# Side-chain chemistry at an antibody interface with pyridoxamine 5'-phosphate oxidase

A surface rich in carboxylates poses a chemical problem: a binder must compensate for the water it displaces from them while also fitting the nonpolar groups nearby. This site on pyridoxamine 5'-phosphate oxidase, from the Terrabacteria group, combines a glutamate-rich helix, a short loop and adjoining strands. All structures and binding effects described here are computational predictions, not measurements.

Target sequence: MINININLYTSEVINMKLTEEMKELVKTELAYIATADNEGNPNVGPKRTMRVLDDTHLIFCENTDGKHHANIKANGKISVTFIQREKNFGFRFDGIAKSYTDEEHMELAKEKAGVRPKAAAVIIEIKTIYTMASGPKAGKLYVEE

Starting antibody Fv: VH: QVQLQESGPGLVKPSETLSLTCTVSGFSLSVYGLHWVRQAPGKGLEWLGVIFPGGKTTYNTPFTSRLTISVDTSKNQFSLKLSSVTAADTAVYYCARRRHTDEEHWGQGTLVTVSS VL: EIVLTQSPDFQSVTPKEKVTITCRASQSVSSYLHWYQQKPDQSPKLLIKHATELESGIPSRFSGSGSGTDFTLTINSLEAEDAATYYCQQDKSFPWTFGQGTKLEIK

Binder residues are marked HC (heavy chain) or LC (light chain), and unmarked residues belong to the target. Numbering is sequential along each chain. The parent sequence is the best design so far.

## 1. HC Gly33 to Phe

HC Gly33, in CDR-H1, makes no lasting target contact. In this binder, mutating it to Phe boosts predicted binding, and the design becomes the parent sequence. The ring lies against Glu104 and Leu108, probably covering helix surface that glycine leaves bare. HC Arg99 and HC His100 also gain polar contacts with Asp54.

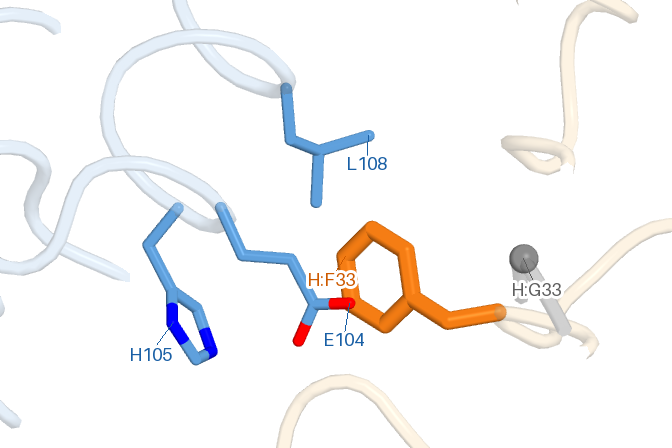
HC Gly33 to Phe, with the old residue gray, the new orange, and target Glu104, His105 and Leu108 blue. Only one of the repeated predictions is pictured each time, with dashes for its possible hydrogen bonds; the discussion ignores those that don't recur across predictions.

## 2. HC Val31 to Glu

This design puts Glu in place of HC Val31, which rests against Asp54. The prediction is essentially unchanged binding, so the parent sequence stays. The new carboxylate sits near that of Asp54, and solvent may soften their repulsion.

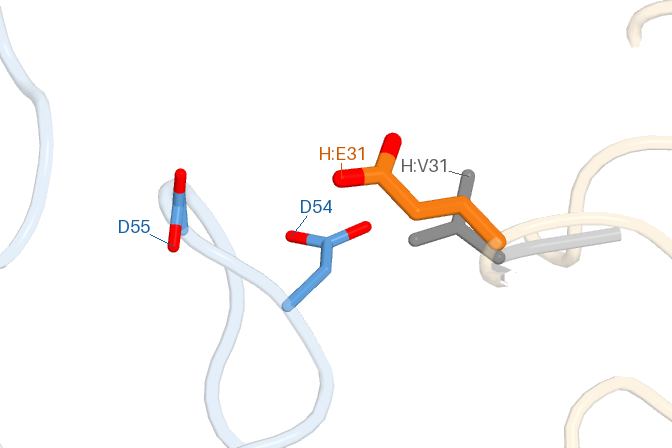
HC Val31 to Glu, with target Asp54 and Asp55.

## 3. HC Arg98 to Tyr and LC Tyr32 to Gly

HC Arg98 in CDR-H3 grazes Glu104, while LC Tyr32 in CDR-L1 covers target Thr101 and Asp102 and hydrogen-bonds to the former's backbone. The paired change greatly decreases predicted affinity. HC Tyr98 still only grazes Glu104, and LC Gly32 loses hold of the loop. Removing that ring is a plausible cause, although CDR-H3 contacts with Asp54 and His57 also disappear.

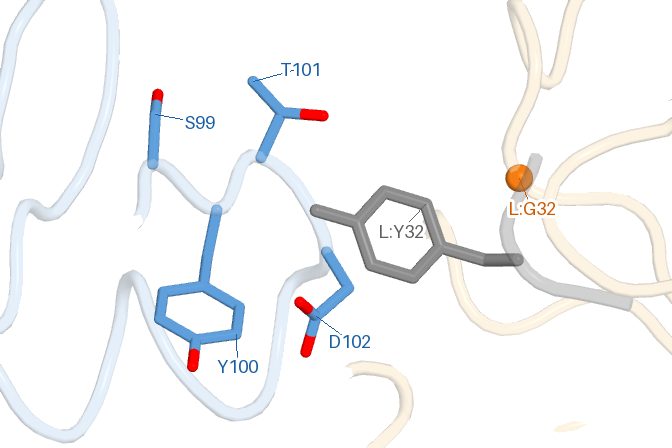
LC Tyr32 to Gly, with target Tyr100, Thr101 and Asp102.

## 4. HC Phe33 to Tyr and HC Asp102 to Leu

HC Phe33 covers Glu104 and Leu108, and HC Asp102 lightly brushes target Tyr100 and His105. With both replaced, the design is a far looser predicted binder than the parent sequence. HC Tyr33 keeps the same partners, while HC Leu102 has no stable contact. These small differences do not explain the loss.

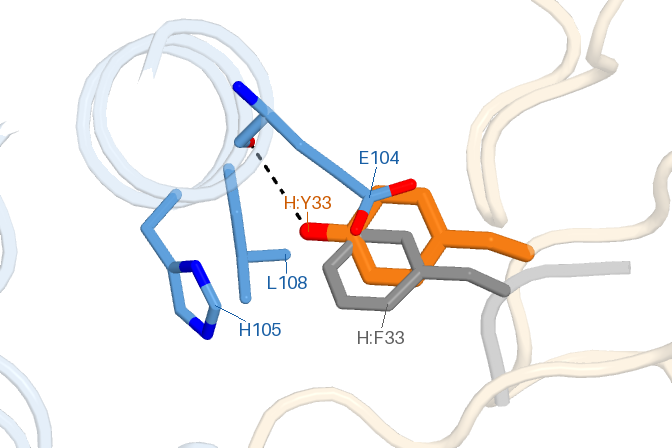
HC Phe33 to Tyr, with target Glu104, His105 and Leu108.

## 5. HC Phe33 to Tyr and LC Phe94 to Lys

Both original rings meet Glu104, with HC Phe33 also reaching Leu108 and LC Phe94, in CDR-L3, reaching Glu103. With these mutations included, the binder is expected to fall far short of the parent sequence. HC Tyr33 loses Leu108, while LC Lys94 and HC Phe52 lose Glu104, suggesting a loosened aromatic cover over the helix.

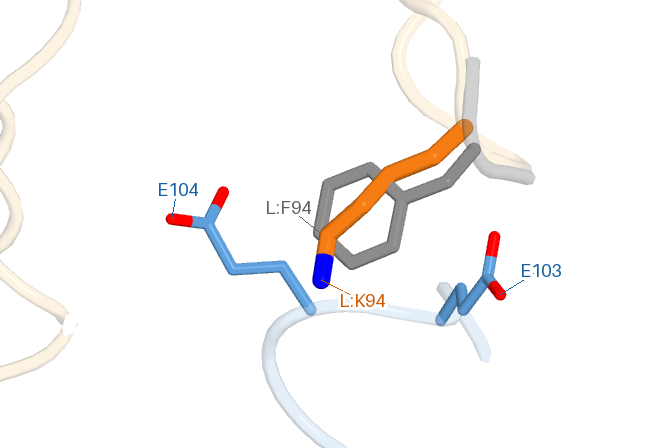
LC Phe94 to Lys, with target Glu103 and Glu104.

## 6. HC Thr101 to His and LC Tyr32 to His

HC Thr101 touches His57, and LC Tyr32 holds the target loop. The variant's computed affinity is much lower than that of the parent sequence. HC His101 finds no steady partner, and LC His32 bonds to target Thr101 without the earlier backbone contact. Losses at both strand and loop may outweigh a new salt bridge between HC Arg98 and Glu104.

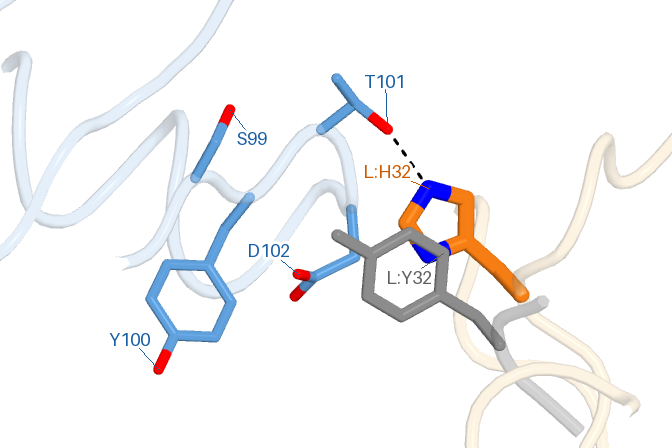
LC Tyr32 to His, with target Tyr100, Thr101 and Asp102.

## 7. HC Val31 to Glu and HC His100 to Tyr

HC Val31 touches Asp54, while HC His100 hydrogen-bonds to it and contacts Leu53, His57 and Ile123. Together the mutations boost predicted binding, and both are carried forward. HC Tyr100 lies against Leu53, Asp54, Leu108 and Ile123, its backbone bonding to target Tyr100 and His105. HC Glu31 again sits near Asp54 and is neutral alone, so the larger ring's fit to this nonpolar patch probably supplies the gain.

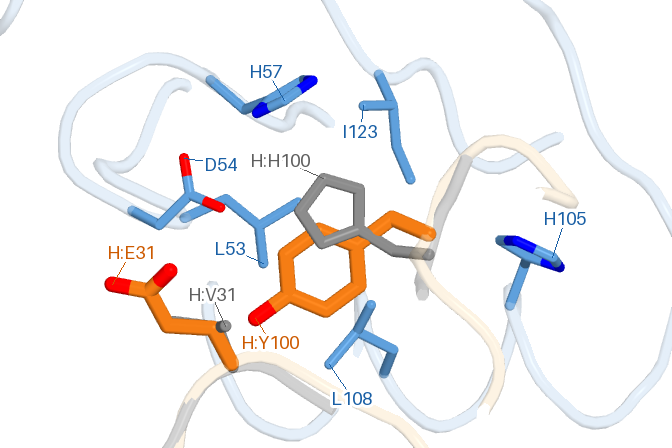
HC His100 to Tyr and HC Val31 to Glu, with target Leu53, Asp54, Leu108 and Ile123.

## 8. HC Tyr100 to Pro and LC Asp91 to Leu

HC Tyr100 spans the nonpolar patch, and LC Asp91 just reaches target Asp102. The prediction for this pair is enhanced binding, and both enter the parent sequence. HC Pro100 retains Leu53, Leu108 and the backbone bond to His105, LC Leu91 remains marginal, and the HC Gly54 backbone gains a bond to Glu111. Proline may stiffen CDR-H3 and leucine may relieve charge repulsion, but their contributions cannot be separated.

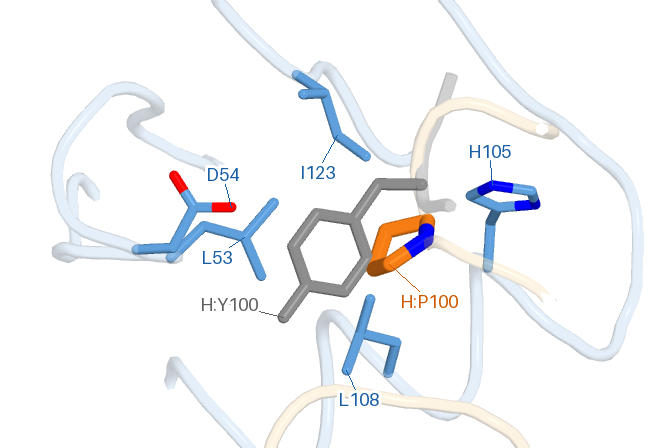
HC Tyr100 to Pro, with target Leu53, His105 and Leu108.

## 9. HC Thr101 to Asn and LC Phe94 to Leu

HC Thr101 contacts His57, and LC Phe94 covers Glu103 and Glu104. Changing both decreases predicted affinity. HC Asn101 only brushes target Tyr100, while LC Leu94 keeps Glu103 but loses Glu104, which LC Trp96 also releases. Either loss of packing could be responsible.

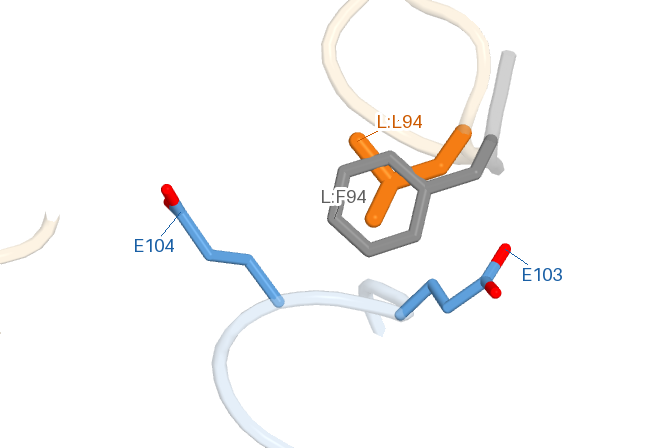
LC Phe94 to Leu, with target Glu103 and Glu104.

## 10. HC Phe33 to Arg and HC Gly54 to Arg

HC Phe33 sits on Glu104 and Leu108, and HC Gly54 in CDR-H2 bonds through its backbone to Glu111. The resulting design is a looser predicted binder than the parent sequence. HC Arg33 adds a salt bridge to Glu104 and HC Arg54 leans on Glu111, but HC Pro100 loses Leu108. Charge pairing may not repay the cost of desolvating arginine.

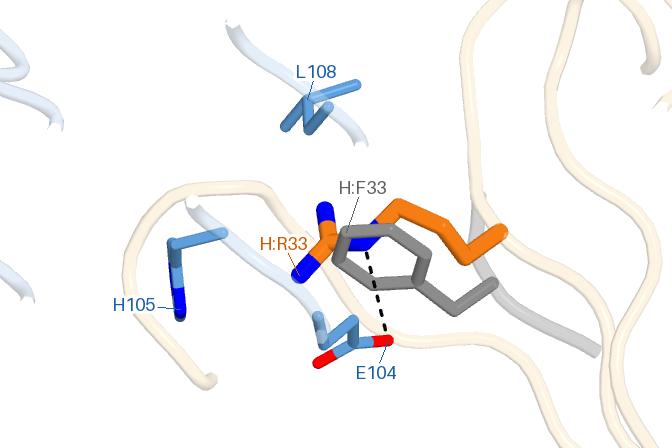
HC Phe33 to Arg, with target Glu104, His105 and Leu108.

## 11. HC Phe33 to Asn and LC Tyr32 to Asn

HC Phe33 covers the helix, and LC Tyr32 spans target Tyr100 through Asp102. With both mutations, the binder is predicted to underperform the parent sequence by a wide margin. HC Asn33 hydrogen-bonds to Glu104 but misses Leu108. LC Asn32 bonds to target Thr101, which LC Lys92 releases. Small amides apparently cannot replace broad aromatic surfaces here.

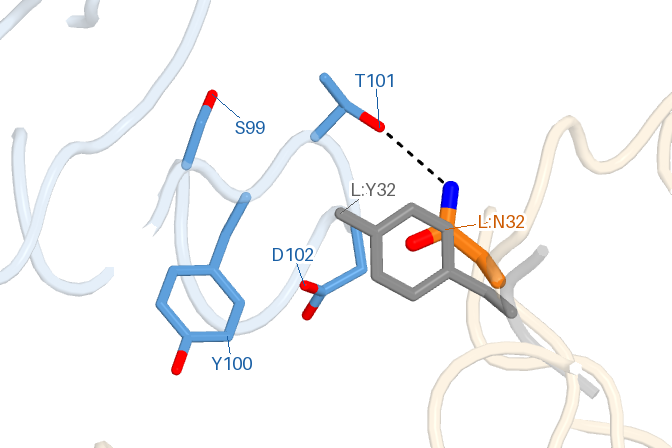
LC Tyr32 to Asn, with target Tyr100, Thr101 and Asp102.

## 12. LC Tyr32 to Trp and LC Phe94 to Gly

LC Tyr32 lies along the loop, and LC Phe94 against Glu103 and Glu104. This variant's modelled affinity is lower than that of the parent sequence. LC Trp32 preserves the loop packing, whereas LC Gly94 keeps only a backbone bond to Glu103. The missing ring is a likely contributor, though neither mutation is tested alone.

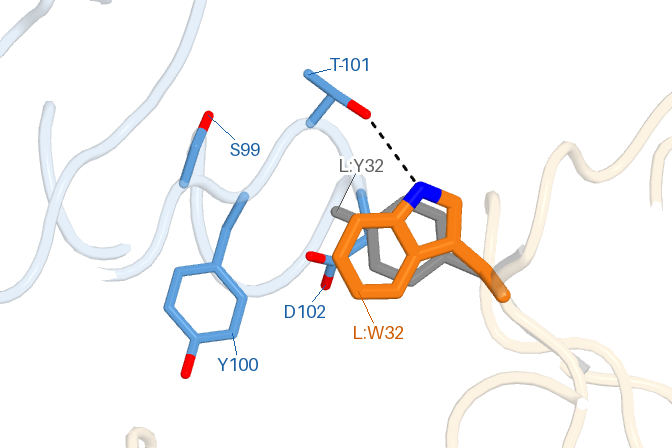
LC Tyr32 to Trp, with target Tyr100, Thr101 and Asp102.

## 13. HC Asp102 to Ile and LC Tyr32 to Arg

HC Asp102 now forms a salt bridge with Lys98 and a hydrogen bond with target Tyr100, while LC Tyr32 holds the loop. These mutations reduce predicted binding. The pose shifts, with HC Ile102 meeting Asp54 and LC Arg32 pairing with target Asp102 and Glu104. HC His35, HC Phe52 and HC Pro53 lose helix contacts, suggesting that the new salt bridges come at the expense of fit.

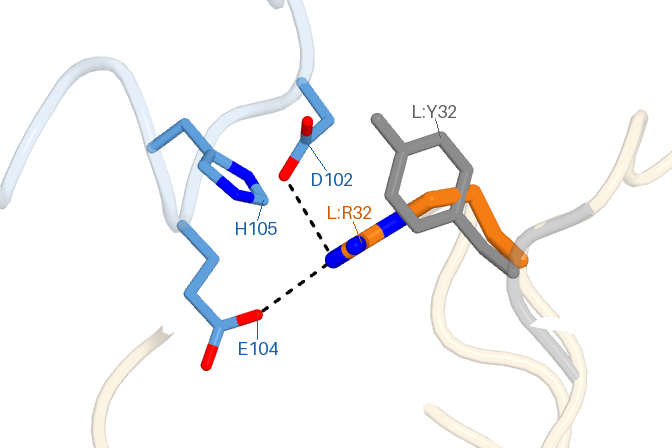
LC Tyr32 to Arg, with the old binder superimposed on the new pose beside target Asp102, Glu104 and His105.

## 14. HC Arg98 to Lys and LC Ser31 to Asp

HC Arg98 now rests against Glu104 in a salt bridge, and LC Ser31 has no persistent contact. The prediction is about the same binding, so the parent sequence stays. HC Lys98 keeps the salt bridge and LC Asp31 remains unengaged, suggesting that either cation serves.

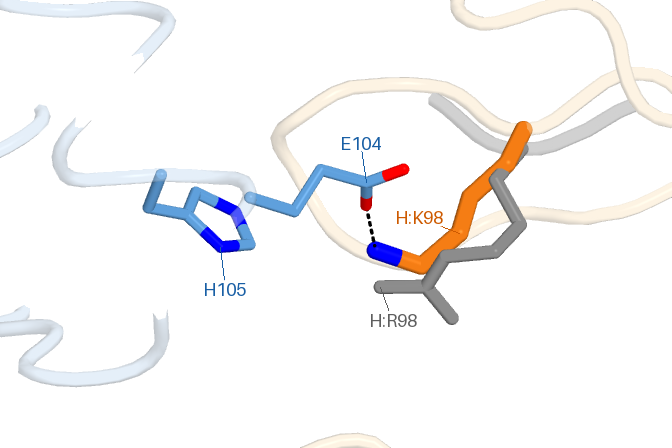
HC Arg98 to Lys, with target Glu104 and His105.

## 15. HC Phe52 to Asn and LC Phe94 to Lys

HC Phe52 covers Glu104 and Glu107, and LC Phe94 covers Glu103 and Glu104. The double change decreases predicted affinity. HC Asn52 hydrogen-bonds to Glu111 and LC Lys94 pairs with Glu107, but Glu104 loses both rings and its bond to HC His35, probably the greater cost.

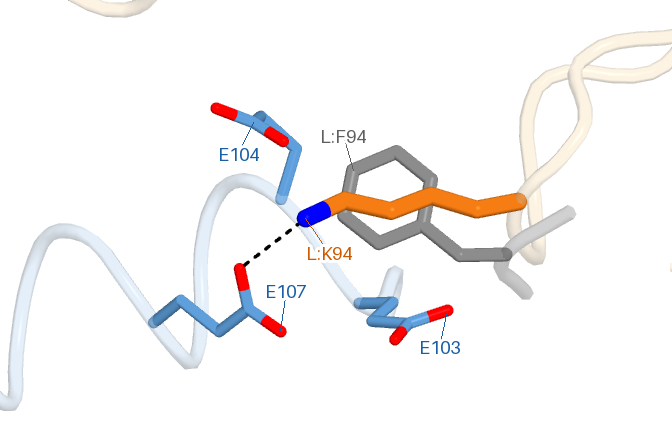
LC Phe94 to Lys, with target Glu103, Glu104 and Glu107.

## The final sequence and the target's preferences

Design 8 is the best overall, with far better predicted binding than the start. It carries HC Val31 to Glu, HC Gly33 to Phe, HC His100 to Pro and LC Asp91 to Leu.

Final sequence: VH: QVQLQESGPGLVKPSETLSLTCTVSGFSLSEYFLHWVRQAPGKGLEWLGVIFPGGKTTYNTPFTSRLTISVDTSKNQFSLKLSSVTAADTAVYYCARRRPTDEEHWGQGTLVTVSS VL: EIVLTQSPDFQSVTPKEKVTITCRASQSVSSYLHWYQQKPDQSPKLLIKHATELESGIPSRFSGSGSGTDFTLTINSLEAEDAATYYCQQLKSFPWTFGQGTKLEIK

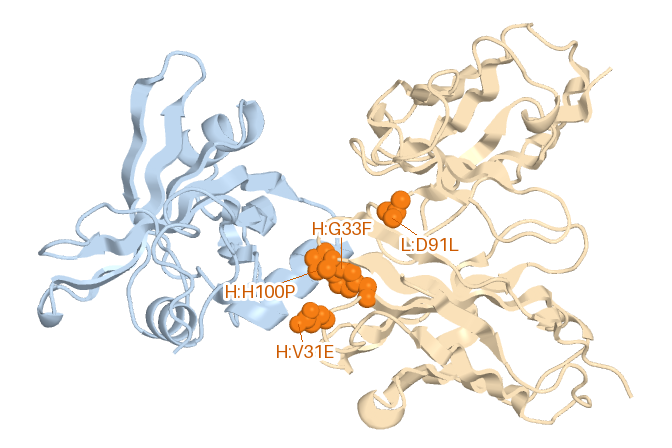
The final complex, with the target pale blue, the binder pale orange and side chains that differ from the start as orange spheres.

The predictions favor aromatic cover over this acidic site: HC Phe33, HC Phe52 and LC Phe94 around Glu104, and LC Tyr32 along the loop. Of these, only HC Phe33 is supported by an isolated mutation. They also favor HC Pro100 or HC Tyr100 against Leu53 and Leu108, and compact HC Thr101 beside His57. Polar support comes from HC His35 and a cation at HC position 98, both facing Glu104, and from HC Asp102 facing target Lys98.

The predictions argue against exchanging the helix- and loop-covering rings for small or charged side chains, even when hydrogen bonds or salt bridges result. Even the conservative HC Phe33 to Tyr warrants caution, since both designs containing it are predicted to bind far more weakly.